# Editing a minibinder against a ParE-like toxin

Our target was a bacterial protein containing a ParE-like toxin domain, from a type II toxin-antitoxin system.

Target sequence: MTRIAEVIQAPVFEKQKKKLHKQDIKNLDTAVRTIINNPVAGDMKKGDLQGIRVYKYKSNDRQILLAYKVSDSTLFLYAFGSHENFYRDLKKYLQK

Starting binder: NFMSEDERILFSFMLKFVKENMGEDILKKLLSLDKEELERRFAEKSSDLLREFKEAIESGEEDEEEIDELMAKFMIFAGEFTGEMLKNQ

The predicted pose of the binder on its target:
Amino acid sequence: MTRIAEVIQAPVFEKQKKKLHKQDIKNLDTAVRTIINNPVAGDMKKGDLQGIRVYKYKSNDRQILLAYKVSDSTLFLYAFGSHENFYRDLKKYLQK
Amino acid sequence: NFMSEDERILFSFMLKFVKENMGEDILKKLLSLDKEELERRFAEKSSDLLREFKEAIESGEEDEEEIDELMAKFMIFAGEFTGEMLKNQ
């Protein structure tokens, strides 16, 4: 089991976090702590050459996806966000 | 003209993501760039992601984990693209 020794936030992740209200920040921090304690908590598909994992958690009745990667002992936090209606709406427009 | 109809659709979804997740000020900075260069770079960089979305939609993909993976790729792309375009601004 990899022990996380360093956490690096991508610039976009930092900007997203700054926009969150206090409770959402607490929920995000809890998700990050969960990942630090169990770096394989997020799902990764076989064949994903980039090693990106997705951890899902709830915040204010919304499901949040947190994209991250672990390399050696470093946790890289890339981005997070809700996907509610996004795929359905994108599918609607692309199918026409 | 530098984007197909499908590329323009994905571009507008990226702008919405940026507004909702990174803020209005970041969106305004992105839109203040040279429009043709912004669109050209987006079309160039988004081609693989757009293909993946179109393939998933055509195949009728409904597996939650597959959709979540596509969403994660989109979020990472949107953040990296926005950051790259604004790096020297």
């Amino acid at each position: 089991m990899t022990r996380i020794a360093e956490v690096i936030q991508a610039p976009v992740f930092e900007k997203q976090k700054k926009k969150l209200h206090k409770q959402d920040i607490k929920n995000l921090d809890t998700a990050v702590r969960t990942i630090i304690n169990n770096p394989v908590a997020g799902d990764m598909k076989k064949g994903d050459l980039q090693g990106i994992r997705v951890y899902k958690y709830k915040s204010n009745d919304r499901q949040i996806l947190l994209a991250y990667k672990v390399s050696d002992s470093t946790l890289f936090l890339y981005a997070f966000g809700s996907h509610e209606n996004f795929y359905r709406d994108l599918k609607k427009y692309l199918q026409k | 003209n530098f984007m197909s109809e499908d590329e323009r659709i994905l571009f507008s979804f990226m702008l919405k993501f940026v507004k909702e997740n990174m803020g209005e000020d970041i969106l305004k900075k992105l839109l203040s760039l040279d429009k043709e260069e912004l669109e050209r770079r987006f079309a160039e960089k988004s081609s693989d992601l757009l293909r993946e979305f179109k393939e998933a939609i055509e195949s009728g993909e409904e597996d939650e984990e597959e959709i979540d993976e596509l969403m994660a790729k989109f979020m990472i792309f949107a953040g990296e693209f926005t950051g790259e375009m604004l790096k020297n601004q």

Every structure and binding effect here was computed, and none was measured.

## 1. Positions 61 and 76

We began with the starting design as the baseline. The first step changed the binder's glutamate 61 to arginine and isoleucine 76 to phenylalanine. Glu61, in a loop, grazed the target's Tyr87, while Ile76, on helix 4, nestled against target Ile52, Ala67 and Tyr78.

For this pair, predicted binding was lower. Arg61 still grazed Tyr87, but Phe76 kept only Ile52, so the ring may have fitted that hydrophobic patch poorly.

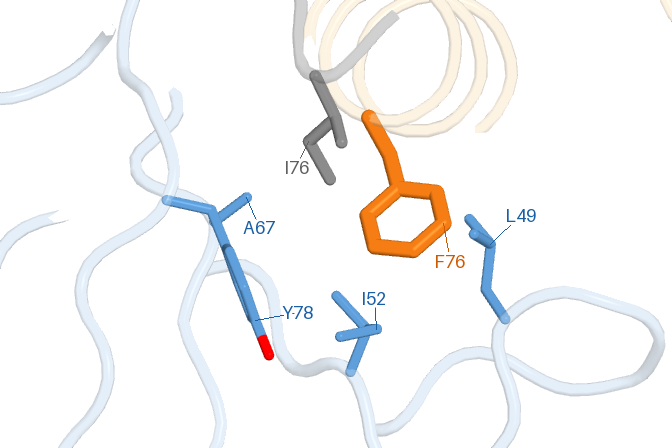
Isoleucine 76 to phenylalanine, with the old side chain gray, the new one orange, and target residues including Ile52, Ala67 and Tyr78 blue. Each close-up shows one of several predicted models, with close polar atoms joined by dashes; only those that persist from model to model count as bonds in the text.

## 2. Positions 61 and 65

Next came glutamate 61 to valine and glutamate 65 to glutamine. Glu61 brushed target Tyr87, and Glu65, on helix 4, formed a salt bridge with target Lys45 near the negative Asp43.

The prediction flagged a possible lack of effect on affinity. Val61 made a backbone hydrogen bond with Tyr87, and Gln65 gave up the bridge. Losing an attraction and a repulsion together perhaps evened out.

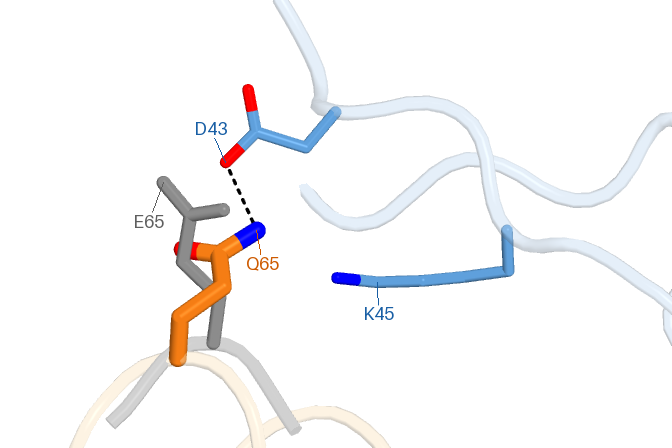
Glutamate 65 to glutamine, beside target Asp43 and Lys45.

## 3. Positions 68 and 71

On helix 4, this step changed aspartate 68 to glutamate and methionine 71 to glutamine. Both old residues met target Leu65 and His83; Asp68 also paired with target Lys56, and Met71 touched target Phe86.

For this variant, the modelled interface bound about as well as before. Glu68 kept the salt bridge but lost the His83 hydrogen bond. Gln71 retained methionine's partners and hydrogen-bonded to the backbone of target Ser82. Similar shapes probably preserved the fit.

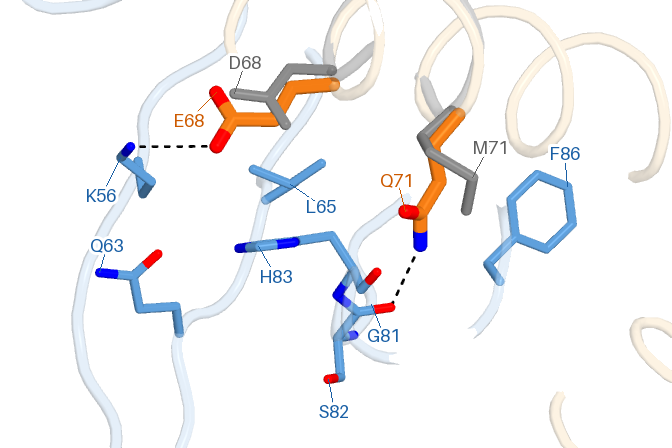
Aspartate 68 to glutamate and methionine 71 to glutamine, near target Lys56, Leu65, Ser82 and His83.

## 4. Positions 71 and 75

Then came methionine 71 to phenylalanine and methionine 75 to threonine. Met71 lay against target Leu65, His83 and Phe86, and Met75, a turn along, against the target's strand residues Leu65, Phe80 and Gly81.

Given these edits, the variant was expected to fall short of the baseline in binding. Phe71 spread onto target Gly81 and Ser82, while Thr75 reached only Ala79. Crowding by the ring or threonine's short reach could have been responsible.

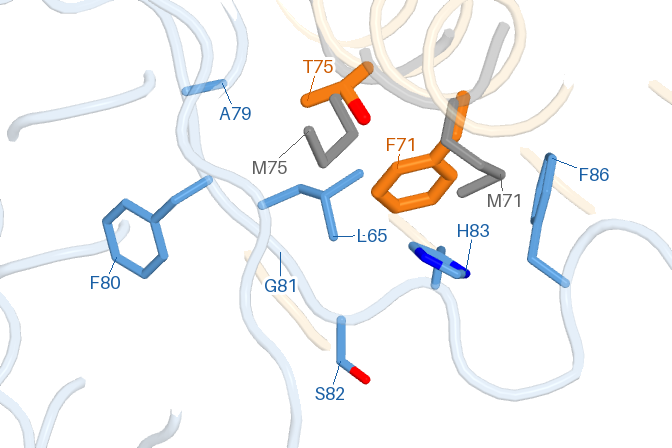
Methionine 71 to phenylalanine and methionine 75 to threonine, near target Leu65, Ala79, Gly81 and Phe86.

## 5. Positions 5 and 22

On helix 1, the edits were glutamate 5 to glutamine and methionine 22 to glutamate. Glu5 skimmed target Lys96, and Met22 rested on target Val12.

Judged against the baseline, the predicted hold was neither firmer nor looser. Gln5 still skimmed Lys96, and Glu22 touched Val12 and target Lys15, whose positive charge perhaps accommodated the acid.

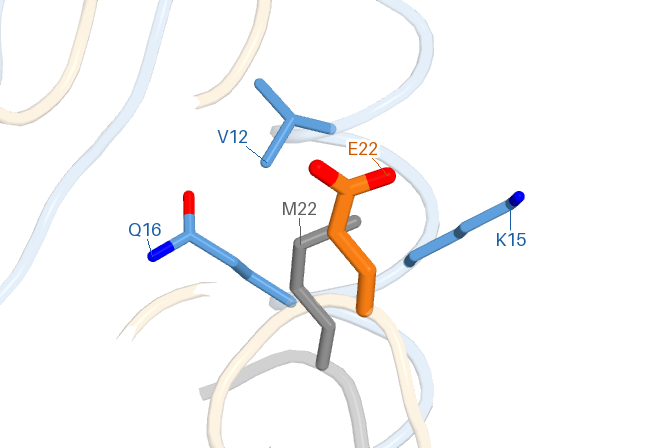
Methionine 22 to glutamate, beside target Val12, Lys15 and Gln16.

## 6. Positions 6 and 74

This step changed aspartate 6 to valine and phenylalanine 74 to isoleucine. Asp6, on helix 1, touched target Leu94, and Phe74, on helix 4, touched target Phe86.

For these edits, computed binding was lower. Ile74 still reached Phe86, but Val6 had no stable partner, and binder Ile9 and Leu10 lost target Leu94 and Leu90, respectively. Packing along that target helix seemingly loosened.

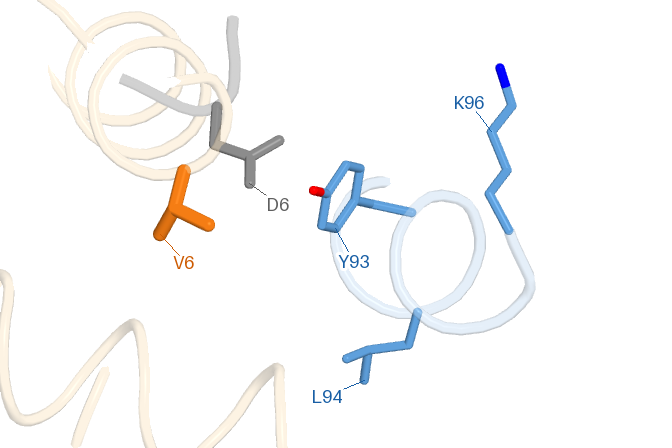
Aspartate 6 to valine, with target Tyr93, Leu94 and Lys96.

## 7. Positions 66 and 75

Next were glutamate 66 to methionine and methionine 75 to isoleucine, both on helix 4. Glu66 had a salt bridge to target Lys45, and Met75 covered target Leu65, Phe80 and Gly81.

The computed flag here was for possibly unchanged affinity. Met66 made no lasting contact, suggesting a dispensable bridge. Ile75 kept methionine's partners and added target Ala79, apparently an adequate hydrophobic substitute.

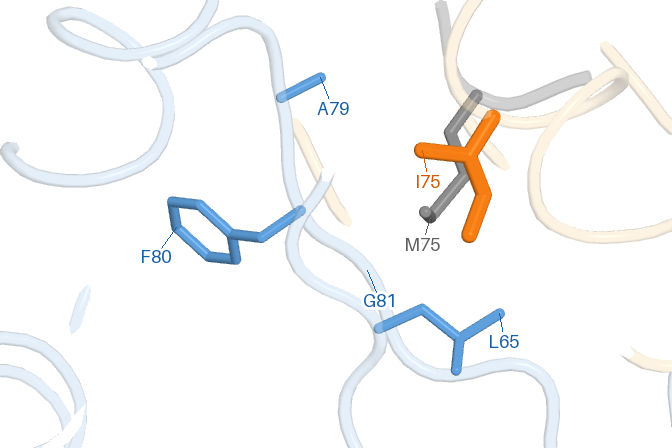
Methionine 75 to isoleucine, against target Leu65, Ala79, Phe80 and Gly81.

## 8. Positions 71 and 75

Now came methionine 71 to tryptophan and methionine 75 to leucine. Together, those methionines covered target Leu65, Phe80, Gly81, His83 and Phe86.

For this variant, the interface was predicted to bind worse. Trp71 extended onto target Gly81 and Ser82, while Leu75 touched only Ala79 and Phe80. As in step 4, binder Glu65 lost its salt bridge, hinting that a ring at 71 nudged helix 4.

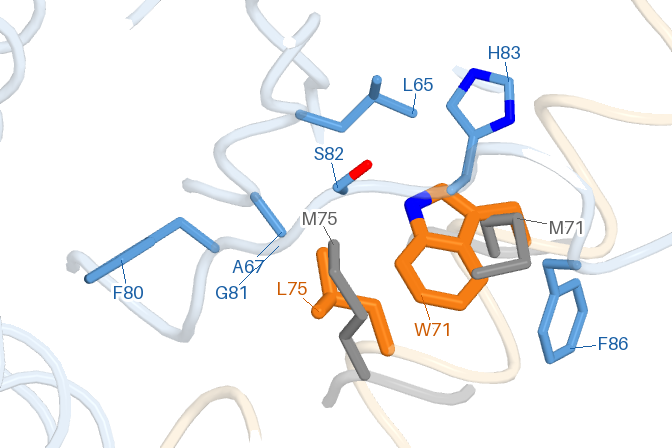
Methionine 71 to tryptophan and methionine 75 to leucine, near target Leu65, Phe80, Ser82 and Phe86.

## 9. Positions 16 and 67

The edits here were lysine 16 to glutamate and isoleucine 67 to glutamate. Lys16, on helix 1, had no regular partner, and Ile67, on helix 4, leaned on target Tyr87.

Given this pair, the variant was expected to roughly equal the baseline in binding. Glu16 stayed unengaged, and Glu67 still met Tyr87. Binder Glu62 gained bonds to Tyr87 and target Lys91, possibly offsetting the lost hydrophobic surface.

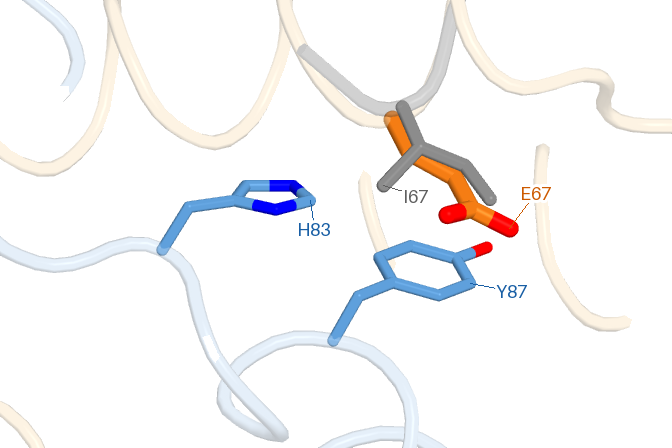
Isoleucine 67 to glutamate, beside target His83 and Tyr87.

## 10. Positions 13 and 76

This step changed phenylalanine 13 to valine and isoleucine 76 to glutamine. From helix 1, Phe13 spanned target Phe86, Asp89, Leu90 and Tyr93, while Ile76 sat against target Ile52, Ala67 and Tyr78.

Judged against the baseline, the modelled hold was looser. Val13 kept only Phe86 and Leu90, and Gln76 merely brushed Ile52. Both edits removed hydrophobic packing, so either could have contributed.

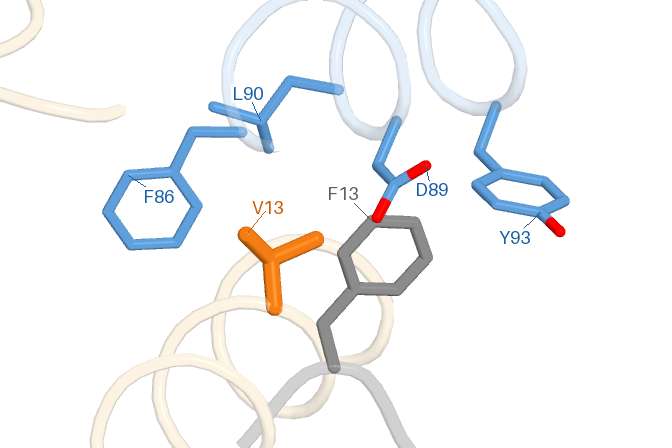
Phenylalanine 13 to valine, with target Phe86, Asp89, Leu90 and Tyr93.

## 11. Positions 65 and 75

Then came glutamate 65 to tyrosine and methionine 75 to tyrosine. Glu65 paired with target Lys45, and Met75 lay across target Leu65, Phe80 and Gly81.

For the two tyrosines, predicted binding was lower. Tyr65 touched Lys45 without a salt bridge, and Tyr75 left Leu65 while hydrogen-bonding to target Ser82's backbone. Since step 2 tolerated losing that bridge, the bulky ring at 75 seemed the likelier cause.

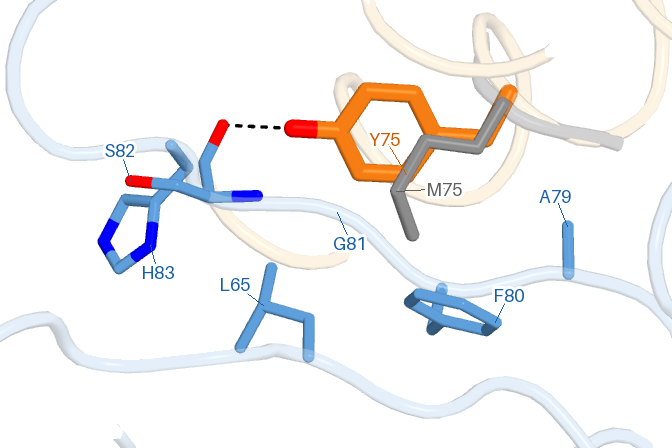
Methionine 75 to tyrosine, near target Leu65, Phe80, Gly81 and Ser82.

## 12. Positions 5 and 74

Next were glutamate 5 to aspartate and phenylalanine 74 to isoleucine. Glu5 only just reached target Lys96, and Phe74 rested against target Phe86.

The prediction flagged a possible affinity loss. Neither new residue held a consistent contact. Both variants carrying Ile74 had now slipped, suggesting that Phe86 preferred an aromatic neighbor, although that edit never came alone.

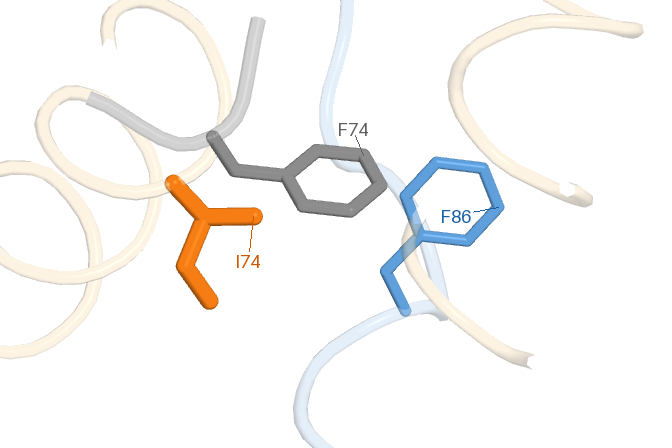
Phenylalanine 74 to isoleucine, beside target Phe86.

## 13. Positions 66 and 73

On helix 4, this step changed glutamate 66 to threonine and lysine 73 to phenylalanine. Glu66 bridged to target Lys45, and Lys73 had no stable partner.

For this variant, the interface was predicted to bind far better, and it became the baseline. Thr66 made no lasting contact, and Phe73 only grazed target Leu49. The binder shifted, however, and its Asn21 gained hydrogen bonds with target Gln16 and Ser82. Replacing a charge with a ring may have favored that seating, but the local contacts did not explain so large a gain.

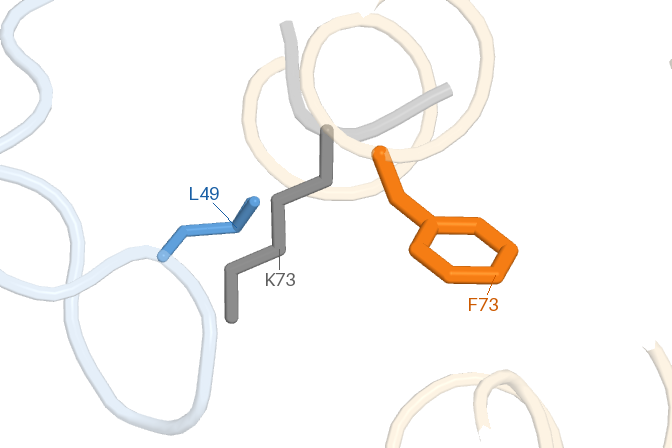
Lysine 73 to phenylalanine, near target Leu49.

## 14. Positions 14 and 69

Onto that baseline came methionine 14 to tyrosine and glutamate 69 to phenylalanine. Met14, on helix 1, lacked a regular partner, and Glu69, on helix 4, touched target Lys45 and Lys46.

Given these edits, the variant was expected to surpass the baseline in binding, and both were carried forward. The binder moved again. Tyr14 stayed unengaged, while Phe69 lay across target Asp43, Met44, Lys45 and Val54, plausibly burying nonpolar surface where loop met strand.

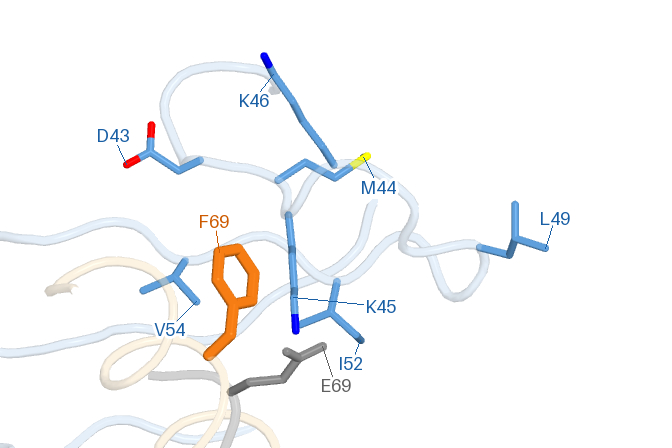
Glutamate 69 to phenylalanine, against target Asp43, Met44, Lys45 and Val54.

## 15. Positions 50 and 57

On helix 3, the edits were leucine 50 to tyrosine and isoleucine 57 to aspartate. Leu50 touched target Leu94, and Ile57 sat among target Tyr87, Lys91, Leu94 and Gln95.

Judged against the baseline, the predicted hold was looser. Tyr50 lost contact, and Asp57 kept only Leu94. A short, charged side chain probably could not replace isoleucine's broad packing.

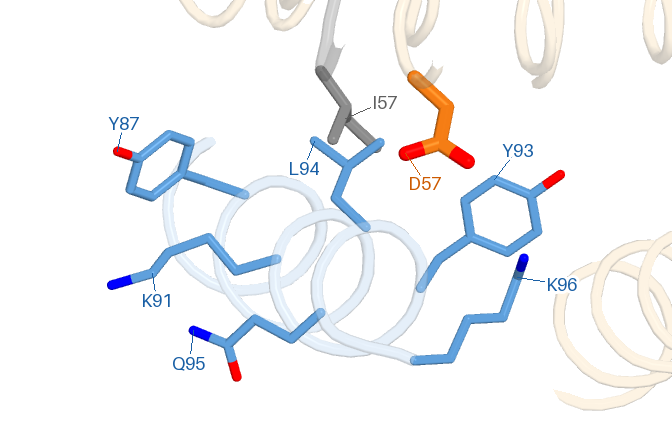
Isoleucine 57 to aspartate, with target Tyr87, Lys91, Leu94 and Gln95.

## 16. Positions 71 and 72

Next came methionine 71 to glutamate and alanine 72 to asparagine. Met71 pressed against target Leu65, His83 and Phe86, and Ala72 skimmed target Val54 and Ala67.

For this pair, computed binding was far lower. Glu71 left Leu65 for target Tyr87, Asn72 made only glancing contacts, and the binder shifted, breaking its Glu64 bridge to target Lys56. Burying a charge, crowding alanine's space, or both could have explained it.

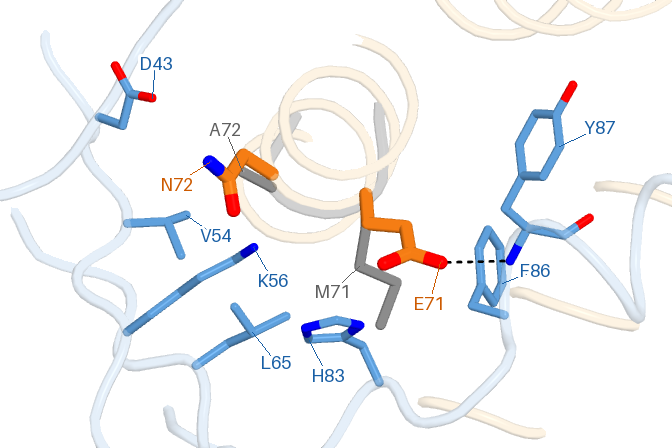
Methionine 71 to glutamate and alanine 72 to asparagine, near target Val54, Lys56, Leu65 and Tyr87, with the old binder overlaid on the new pose.

## 17. Positions 17 and 57

This step changed phenylalanine 17 to isoleucine and isoleucine 57 to threonine. Phe17, on helix 1, touched target Val12, and Ile57 met target Tyr87, Lys91, Leu94 and Gln95.

The prediction flagged a possible large loss of affinity. Ile17 met target Phe86 instead, and Thr57 scarcely reached Leu94. As in step 15, a smaller polar residue at 57 shed packing, though the edit at 17 may have shared the cost.

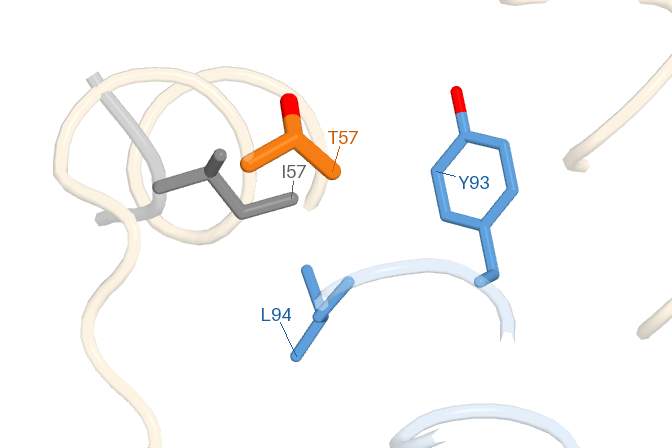
Isoleucine 57 to threonine, near target Tyr93 and Leu94, with the old binder overlaid on the new pose.

## 18. Positions 10 and 53

Then came leucine 10 to phenylalanine and phenylalanine 53 to tyrosine. Leu10, on helix 1, touched target Leu90, and Phe53, on helix 3, met target Phe86, Tyr87 and Leu90.

For this variant, the modelled interface bound better, making it the baseline. Both new residues kept the same partners. Elsewhere, binder Ile67 gained target His83, and binder Phe73 gained target Lys45. The larger side chains perhaps filled the space around Leu90 more snugly.

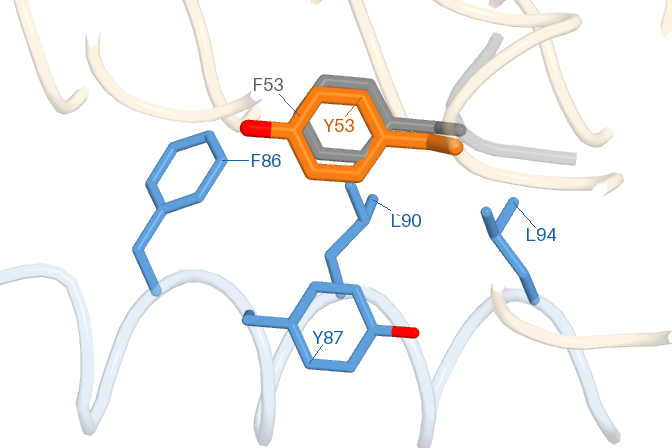
Phenylalanine 53 to tyrosine, with target Phe86, Tyr87, Leu90 and Leu94.

## 19. Positions 28 and 69

The edits here were lysine 28 to aspartate and phenylalanine 69 to lysine. Lys28, on helix 2, had no stable partner, and Phe69 covered target Asp43, Met44, Lys45 and Val54.

Given this pair, the variant was expected to bind less well than the baseline. The binder shifted, Asp28 remained unengaged, and Lys69 only brushed target Lys46 and Leu49. Losing the ring and placing a positive charge near the target's lysines probably both hurt.

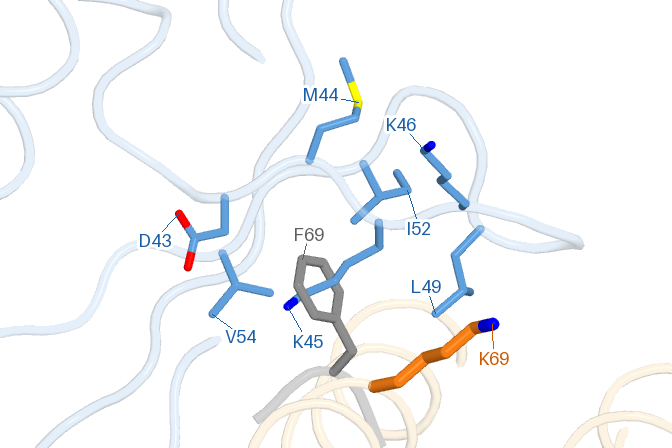
Phenylalanine 69 to lysine, near target Met44, Lys45, Lys46 and Leu49.

## What the predictions favored

The best design came from step 18 and was predicted to bind far better than the start. It carried leucine 10 to phenylalanine, methionine 14 to tyrosine, phenylalanine 53 to tyrosine, glutamate 66 to threonine, glutamate 69 to phenylalanine and lysine 73 to phenylalanine.

Final binder: NFMSEDERIFFSFYLKFVKENMGEDILKKLLSLDKEELERRFAEKSSDLLREYKEAIESGEEDEETIDFLMAFFMIFAGEFTGEMLKNQ

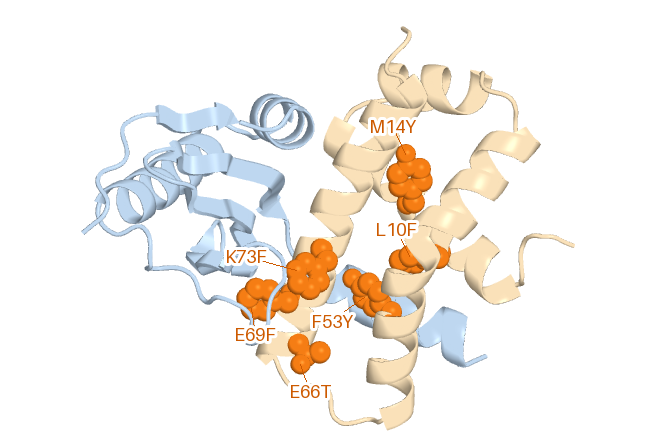
The final complex, with the target pale blue, the binder pale orange, and side chains that differ from the start as orange spheres.

So what did this target want? Edits came in pairs, so lessons about single positions remained inferences. Against the target helix bearing Phe86, Tyr87, Leu90 and Leu94, the predictions favored aromatic residues at binder positions 10, 13, 53 and 74, and isoleucine at 57.

Facing the target's strands and loops, they favored phenylalanines at binder positions 69 and 73, flexible, uncharged methionine or glutamine at 71, methionine or isoleucine at 75, and isoleucine at 76. Binder acids at 62, 64 and 68 supplied salt bridges to target Lys91 and Lys56, whereas bridges to target Lys45 appeared dispensable.

The predictions argued against binders with rings at 71, 75 or 76, smaller side chains at 13 or 74, polar residues at 57 or 76, lysine at 69, or glutamate at 71 alongside a larger residue at 72.